The binder in this study, a nanobody, covers a surface of a TcpQ domain-containing protein from Gammaproteobacteria where a helix lies beside a β-strand. The helix presents both hydrophobic and acidic side chains, the strand offers backbone groups for hydrogen bonding, and a basic loop lies nearby. Binding has not been measured, and every structure and effect described here is a computational prediction.

Target sequence: MPQVWTAEVGSTLRDSVEEWAKKARWRVIWAQEDLNYPIKAPLHFEGSFQEAIEQLFPLYDNAPRSFVVNGSEGSQSVLYVAERKKK

Starting nanobody: QLQLVETGGGLVKPGGSLRLSCVVSGFLFGLSTIAWVRQAPGKELEWVSSIMGNGGKTYYEDSVKGRFTISTDNAKNTLYLQMSSLKPEDTAVYYCARGPYGSTPNLGIFFHWGQGTQVTVSS

Computed backbone of the complex, before any changes:
């Protein structure tokens, strides 16, 4: 049965990502504490944690502060989230 | 288990075409910058082309623009490089490499590498 990943209005992007990662046994490193966005509309994704994350972050490509994201699977799976630097 | 596996290399005459494939597993394929990088005999590594995420933003080194096309098949987690109008100068080992989503392409951002596939362009 495919997993369902939801983000609710009233939550934030970071809280949603950290909640999903906890369920998937991924560690999150969120490099900029002040980089976050409120969830403005309910989000619903089906699939693996990886598939949910792959759908989520591109939604923010045009945000005023966008993201650099790196996932690494291994004995400890880690998702690194940071601010995309301008050229 | 992290894997990038390149295939599709071979011997081709000048002016010919080849398609390279890179099968990717063990990381977020749709949330990566994935690139082709090559190394000619006795030369340094040279970035060739990149694609960013499953949205398809592509980048090309000047000498391959118009001749090479990078693409993905997200259902198969596969990266392609379609090479045409091949020249002897394109002879190299071609590597598939992975870096973070959202990074500007350069060699310093790539930290996962395949084993490479040989492309030889010769008469």
């Amino acid at each position: 049965m495919p997993q369902v990943w939801t983000a609710e209005v009233g939550s934030t992007l970071r809280d949603s990502v950290e909640e999903w990662a906890k369920k998937a046994r991924w560690r999150v490193i969120w490099a900029q504490e002040d980089l976050n966005y409120p969830i403005k509309a309910p989000l619903h994704f089906e699939g693996s944690f990886q598939e949910a994350i792959e759908q989520l972050f591109p939604l923010y490509d045009n945000a005023p502060r966008s993201f650099v994201v790196n996932g690494s699977e291994g004995s400890q799976s880690v998702l690194y989230v940071a601010e995309r630097k301008k050229k | 288990q992290l894997q990038l596996v390149e295939t599709g290399g071979g011997l081709v005459k000048p002016g010919g075409s080849l398609r390279l494939s890179c099968v990717v597993s063990g990381f977020l394929f749709g949330l990566s910058t994935i690139a082709w990088v090559r190394q000619a005999p006795g030369k340094e590594l040279e970035w060739v082309s990149s694609i960013m995420g499953n949205g398809g933003k592509t980048y090309y080194e000047d000498s391959v623009k118009g001749r090479f096309t990078i693409s993905t098949d997200n259902a198969k987690n596969t990266l392609y490089l379609q090479m045409s109008s091949l020249k002897p100068e394109d002879t190299a080992v071609y590597y598939c490499a992975r870096g973070p989503y959202g990074s500007t392409p350069n060699l310093g951002i790539f930290f996962h590498w395949g084993q490479g596939t040989q492309v030889t362009v010769s008469s």

Residues are numbered sequentially along each chain, without an antibody scheme. At the start, the nanobody's CDR1 loop meets the target helix around Q50, I53 and E54, while CDR3 lies along the target strand from V68 to G71. Every replacement is in the nanobody, and each mutant is made from and compared with the template, the best design so far.

## Mutant 1: P100L

P100 in CDR3 rests against target V68. Replacing it with leucine is predicted to impair binding. The mutant has no reliable placement on the target, so its contacts cannot be read. Proline may help by restricting the loop's backbone.

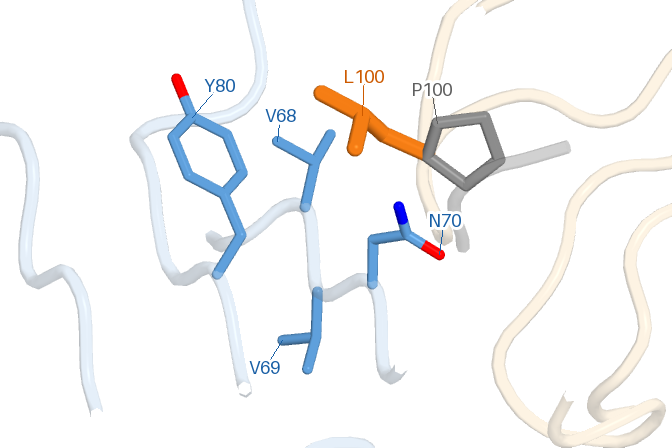
P100L near target V68, V69, N70 and Y80, with the old side chain gray, the new one orange and target residues blue. In every panel, a dashed line is a polar contact in that particular model; the description keeps to bonds found in a majority of the models.

## Mutant 2: P100T, S103G, T104N, F111M

In CDR3, P100 and F111 lie against target V68 and N70, respectively, while S103 grazes V68 and T104 grazes K87. Computed binding goes down, and the complex becomes uncertain. Losing a proline and gaining a glycine could loosen the loop, though no single replacement can be blamed.

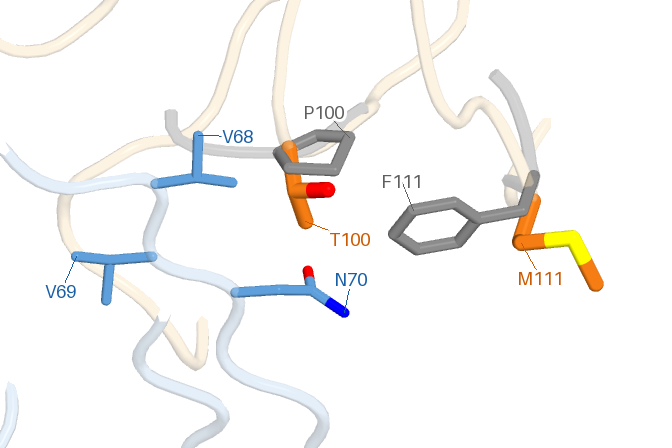
F111M and P100T, overlaid on the template's pose, beside target V68, V69 and N70.

## Mutant 3: N106D

N106 in CDR3 makes no lasting contact with the target. Aspartate here is predicted to be harmless but brings no gain, so the template stays. The new side chain also finds no steady partner, which probably explains the indifference.

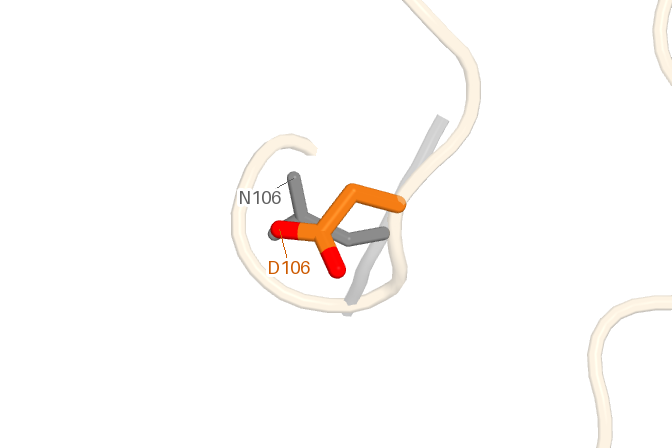
N106D, with no target residue close enough to be drawn.

## Mutant 4: Y101I

Y101 in CDR3 packs against target D61 and V69, hydrogen-bonds to D61, and pairs its backbone with that of V69. The isoleucine mutant is a poorer predicted binder, with no well-defined position. A short, branched hydrocarbon presumably cannot stand in for the ring and its hydroxyl.

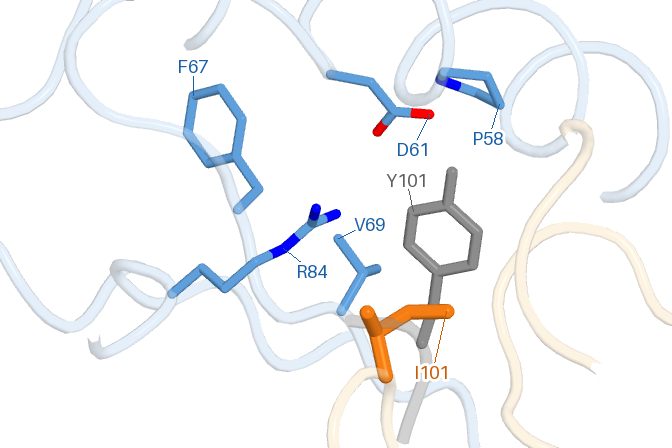
Y101I, overlaid on the template's pose, near target P58, D61 and V69.

## Mutant 5: F29W, L31Y, Y101W, T104N

In CDR1, F29 brushes target E54, and L31 nestles against I53, E54 and V69. In CDR3, Y101 holds target D61 and V69, and T104 just reaches K87. Together the replacements are predicted to be harmful. No dependable arrangement emerges, perhaps because the larger aromatic groups crowd the interface.

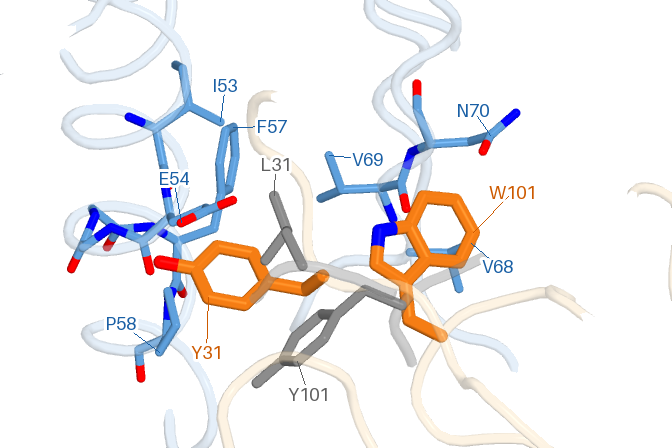
Y101W and L31Y, overlaid on the template's pose, with target residues including I53, E54, P58 and V69.

## Mutant 6: G30F, M52N, S103A, T104S

G30 in CDR1 hydrogen-bonds through its backbone to target E54. M52 in CDR2 and S103 and T104 in CDR3 lightly touch target R84, V68 and K87, respectively. This set is predicted to destabilize the complex. The resulting model is too uncertain to show why, and the starting design remains the template.

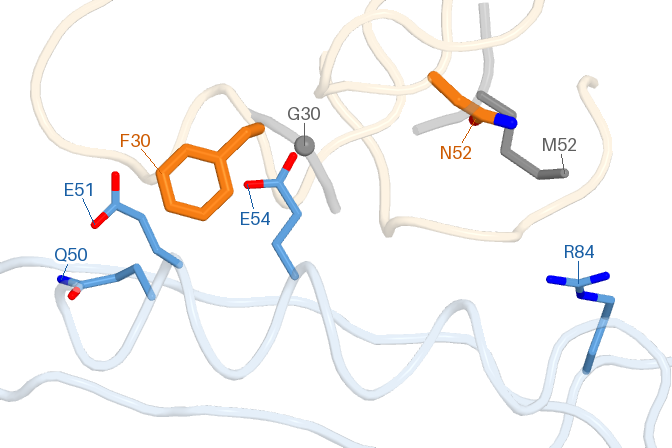
G30F and M52N with target Q50, E51, E54 and R84.

## Mutant 7: G30R, S103A, N106D, I109Y

G30 has its backbone bond to target E54, and S103 skims target V68. N106 and I109, in CDR3, have no steady partners. Computed binding goes up sharply, and this mutant becomes the template with all four replacements.

The nanobody shifts on the target. R30 lies against target E54, while Y109 packs against target V68 and hydrogen-bonds to the backbone of K85. A103 still only skims V68, and D106 remains free. Nanobody F27 gains contact with target E73, and F29 with W26 and Q50, although R98 loses its bond to the backbone of target G71. The new contacts suggest R30 and Y109 as the main contributors, one bringing positive charge to the acidic helix and the other a ring that spans strand and loop, but neither is tested alone.

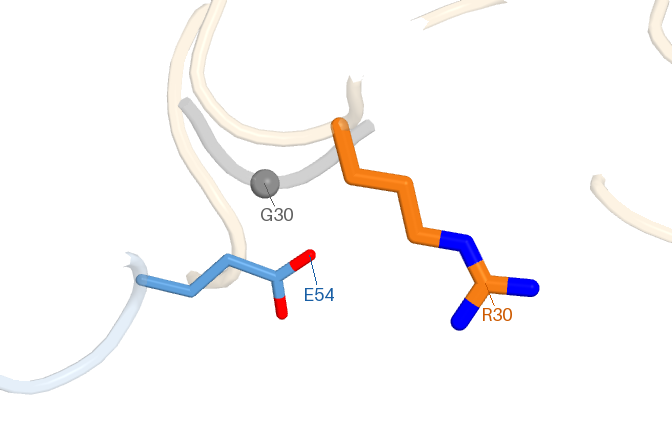
G30R beside target E54.

## Mutant 8: F29N, N54R, R98T, T104D

F29 now sits among target W26, Q50, N70, G71 and L79, and N54 in CDR2 leans on target E54. In CDR3, R98 hydrogen-bonds to target N70, and the T104 backbone to target R84. The mutant is a far poorer predicted binder and cannot be placed with confidence. Trading the well-packed F29 ring for a small amide is one plausible cause among several.

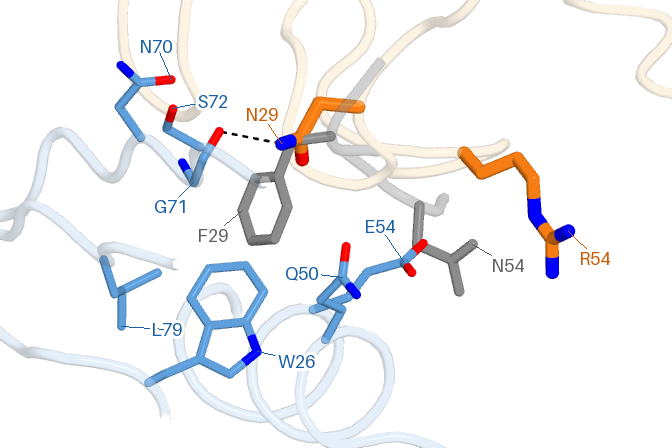
F29N and N54R with target residues including W26, Q50, E54 and L79.

## Mutant 9: F27D, R98H, P100W, A103V

F27 in CDR1 covers target S72 and E73. R98 bonds to target N70, P100 rests on V68 and N70, and A103 grazes V68. The replacements are predicted to impair binding severely.

W100 spreads over target V68, V69, N70 and Y80, but D27 and H98 lack steady contacts, and V103 only brushes target R84. Also lost are the packing of F29 against target W26, that of L31 against P58, and the bond from Y109 to K85. The tryptophan's wider contact apparently cannot make up for these losses.

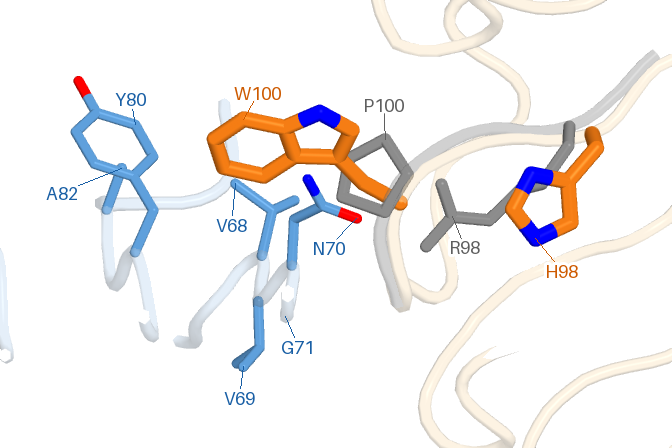
P100W and R98H with target residues including V68, V69, N70 and Y80.

## Mutant 10: R30G, G56D, P105E, Y109I

R30, against target E54, and Y109, against target V68 and K85, revert to their starting residues. G56 in CDR2 has no steady partner, and P105 in CDR3 scarcely reaches target R84. Computed binding falls steeply, leaving no clear docking arrangement. This fits a role for R30, Y109 or both, although the added acids may share the blame.

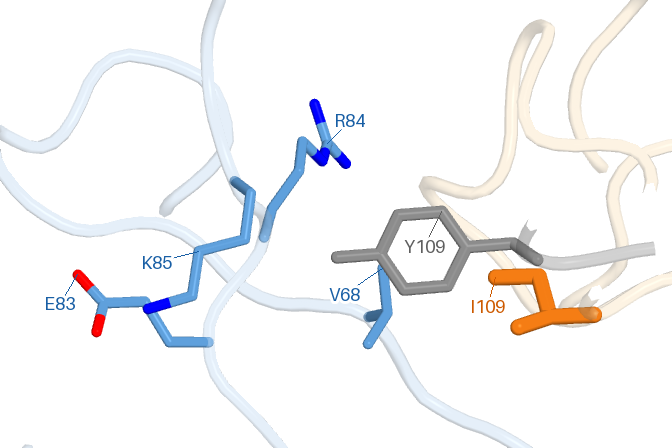
Y109I with target V68, E83, R84 and K85.

## Mutant 11: L31R, N54K, K57N, Y101V

L31 occupies a largely hydrophobic patch formed by target I53, E54, F57, P58 and V69. In CDR2, N54 touches target E54 and K57 forms a salt bridge with target D61. Y101 engages target P58, D61 and V69. The combination is predicted to be very harmful, and the nanobody's position becomes doubtful. Burying arginine in a leucine site is probably costly, as is removing the groups that bond to D61.

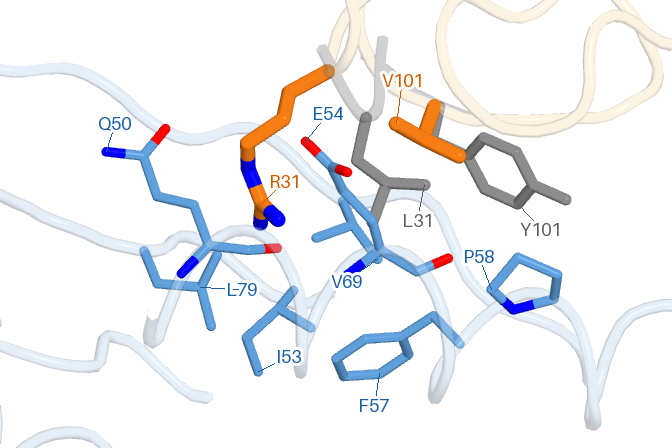
L31R and Y101V, overlaid on the template's pose, near target I53, F57, P58 and V69.

## Mutant 12: N54K, R98W, P100V, Y109W

N54 meets target E54, and R98 bonds to target N70. P100 lies on target V68 and N70, and Y109 links V68 with the K85 backbone. These replacements are predicted to destabilize the complex greatly.

V100 keeps the proline's partners, but K54 and W98 only graze target E54 and N70. W109 packs against target V68 and Y80 without the bond to K85. On the helix side, L31 loses target F57 and P58, and Y101 no longer packs against D61. Added bulk seems a poor substitute for well-placed hydrogen bonds.

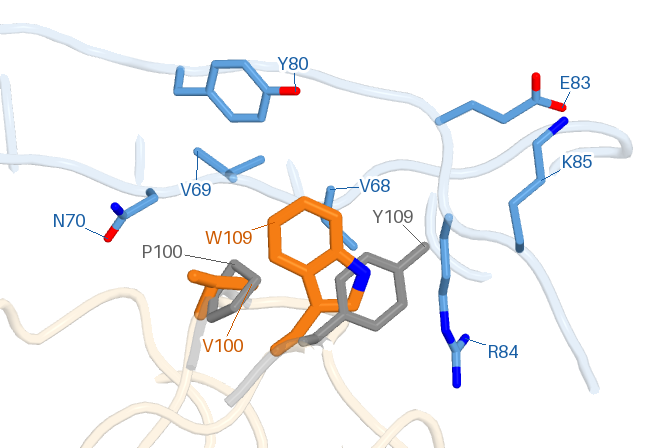
Y109W and P100V with target residues including V68, N70, Y80 and K85.

## Mutant 13: P105D

P105 in CDR3 makes only glancing contact with target R84. Aspartate is predicted to improve binding, and the replacement is carried into the template.

D105 forms salt bridges with target R84 and K87 and a backbone hydrogen bond to K87. The backbone bond to R84 passes from nanobody T104 to A103. Since this replacement comes alone, the gain belongs to it, most likely because its negative charge complements the basic loop.

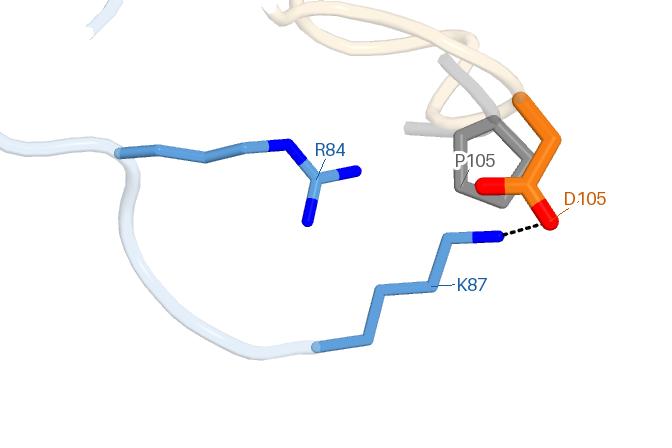
P105D with target R84 and K87.

## Mutant 14: G102Y

The backbone of G102 in CDR3 hydrogen-bonds to target R84. Tyrosine makes a much poorer predicted binder, for which no trustworthy complex is found. The site may have no room for a ring, or may need backbone angles that favor glycine.

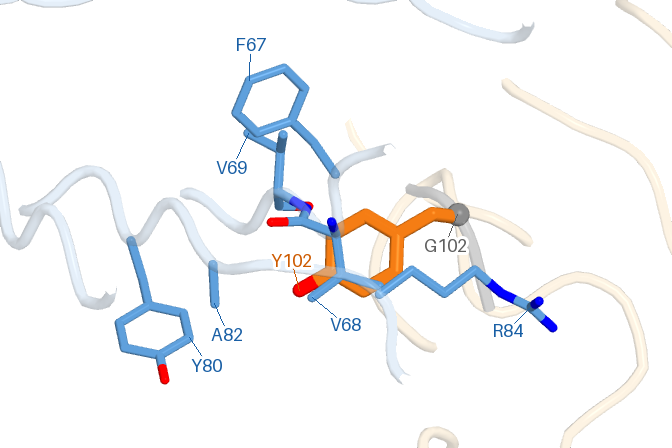
G102Y, overlaid on the template's pose, near target F67, V68 and R84.

## Mutant 15: Y101F

Y101 packs against target P58 and D61, hydrogen-bonds to D61, and pairs with the V69 backbone. Removing just its hydroxyl sends computed binding far down.

F101 keeps the backbone pairing and lies against target E54, P58 and V69, but the bond to D61 is gone. CDR1 rearranges too: R30 gains target Q50 and L31 gains W26 and Q50, while F29 loses both and F27 loses target E73. The hydroxyl thus appears to help hold the wider interface in register.

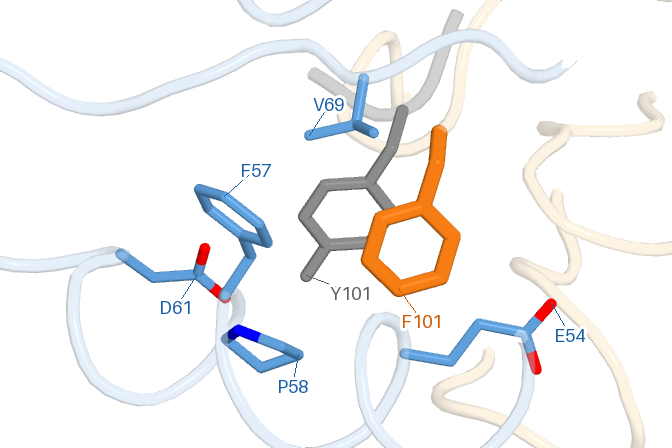
Y101F with target E54, F57, P58, D61 and V69.

## Mutant 16: P100I, Y101L, D106E, Y109Q

P100 touches target V68, and Y101 holds P58, D61 and V69. D106 now rests against target K87, while Y109 lies on V68 and R84 and bonds to K85. Replacing all four is predicted to be highly damaging. The contacts cannot be resolved, but the loss of both tyrosines is a likely contributor.

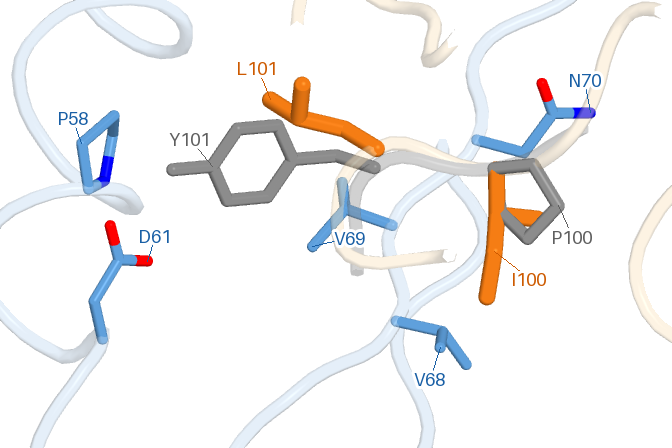
Y101L and P100I, overlaid on the template's pose, near target P58, D61, V68 and V69.

## Mutant 17: Y101A

Y101, the partner of target P58, D61 and V69, has its side chain trimmed to a methyl group. Computed binding drops heavily, and no convincing placement remains. Alanine could in principle still pair with the strand, so backbone bonding alone seems insufficient.

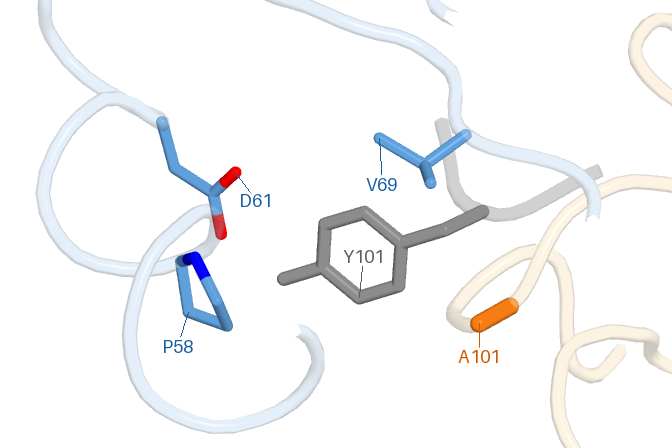
Y101A with target P58, D61 and V69.

## The resulting design

Mutant 13 is the best design overall, carrying G30R, S103A, P105D, N106D and I109Y. It is a far better predicted binder than the starting nanobody, and its interface is modelled with confidence.

Final nanobody: QLQLVETGGGLVKPGGSLRLSCVVSGFLFRLSTIAWVRQAPGKELEWVSSIMGNGGKTYYEDSVKGRFTISTDNAKNTLYLQMSSLKPEDTAVYYCARGPYGATDDLGYFFHWGQGTQVTVSS

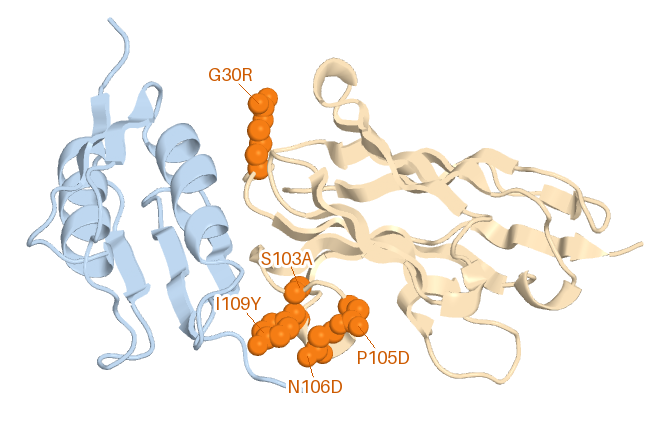
The whole final complex, with the target pale blue, the nanobody pale orange and the side chains that differ from the start as orange spheres.

## What this target asks of a binder

The predictions favor tyrosine at nanobody position 101, with its backbone paired to target V69 and its hydroxyl bonded to D61. Phenylalanine, isoleucine and alanine each fall short. On either side, they favor proline at 100 and glycine at 102. Facing the target's basic loop, they favor aspartate at 105, which pairs with R84 and K87.

Other preferences rest on grouped replacements and are less certain. They include hydrophobic F27, F29 and L31 in CDR1, arginine at 30 beside target E54, and tyrosine at 109 reaching target V68 and the K85 backbone. Nanobody K57 and R98 supply polar partners for target D61 and N70. The predictions argue against placing charged or small polar groups in CDR1's hydrophobic sites, adding bulk on either side of Y101, and giving up a hydrogen bond for a larger ring.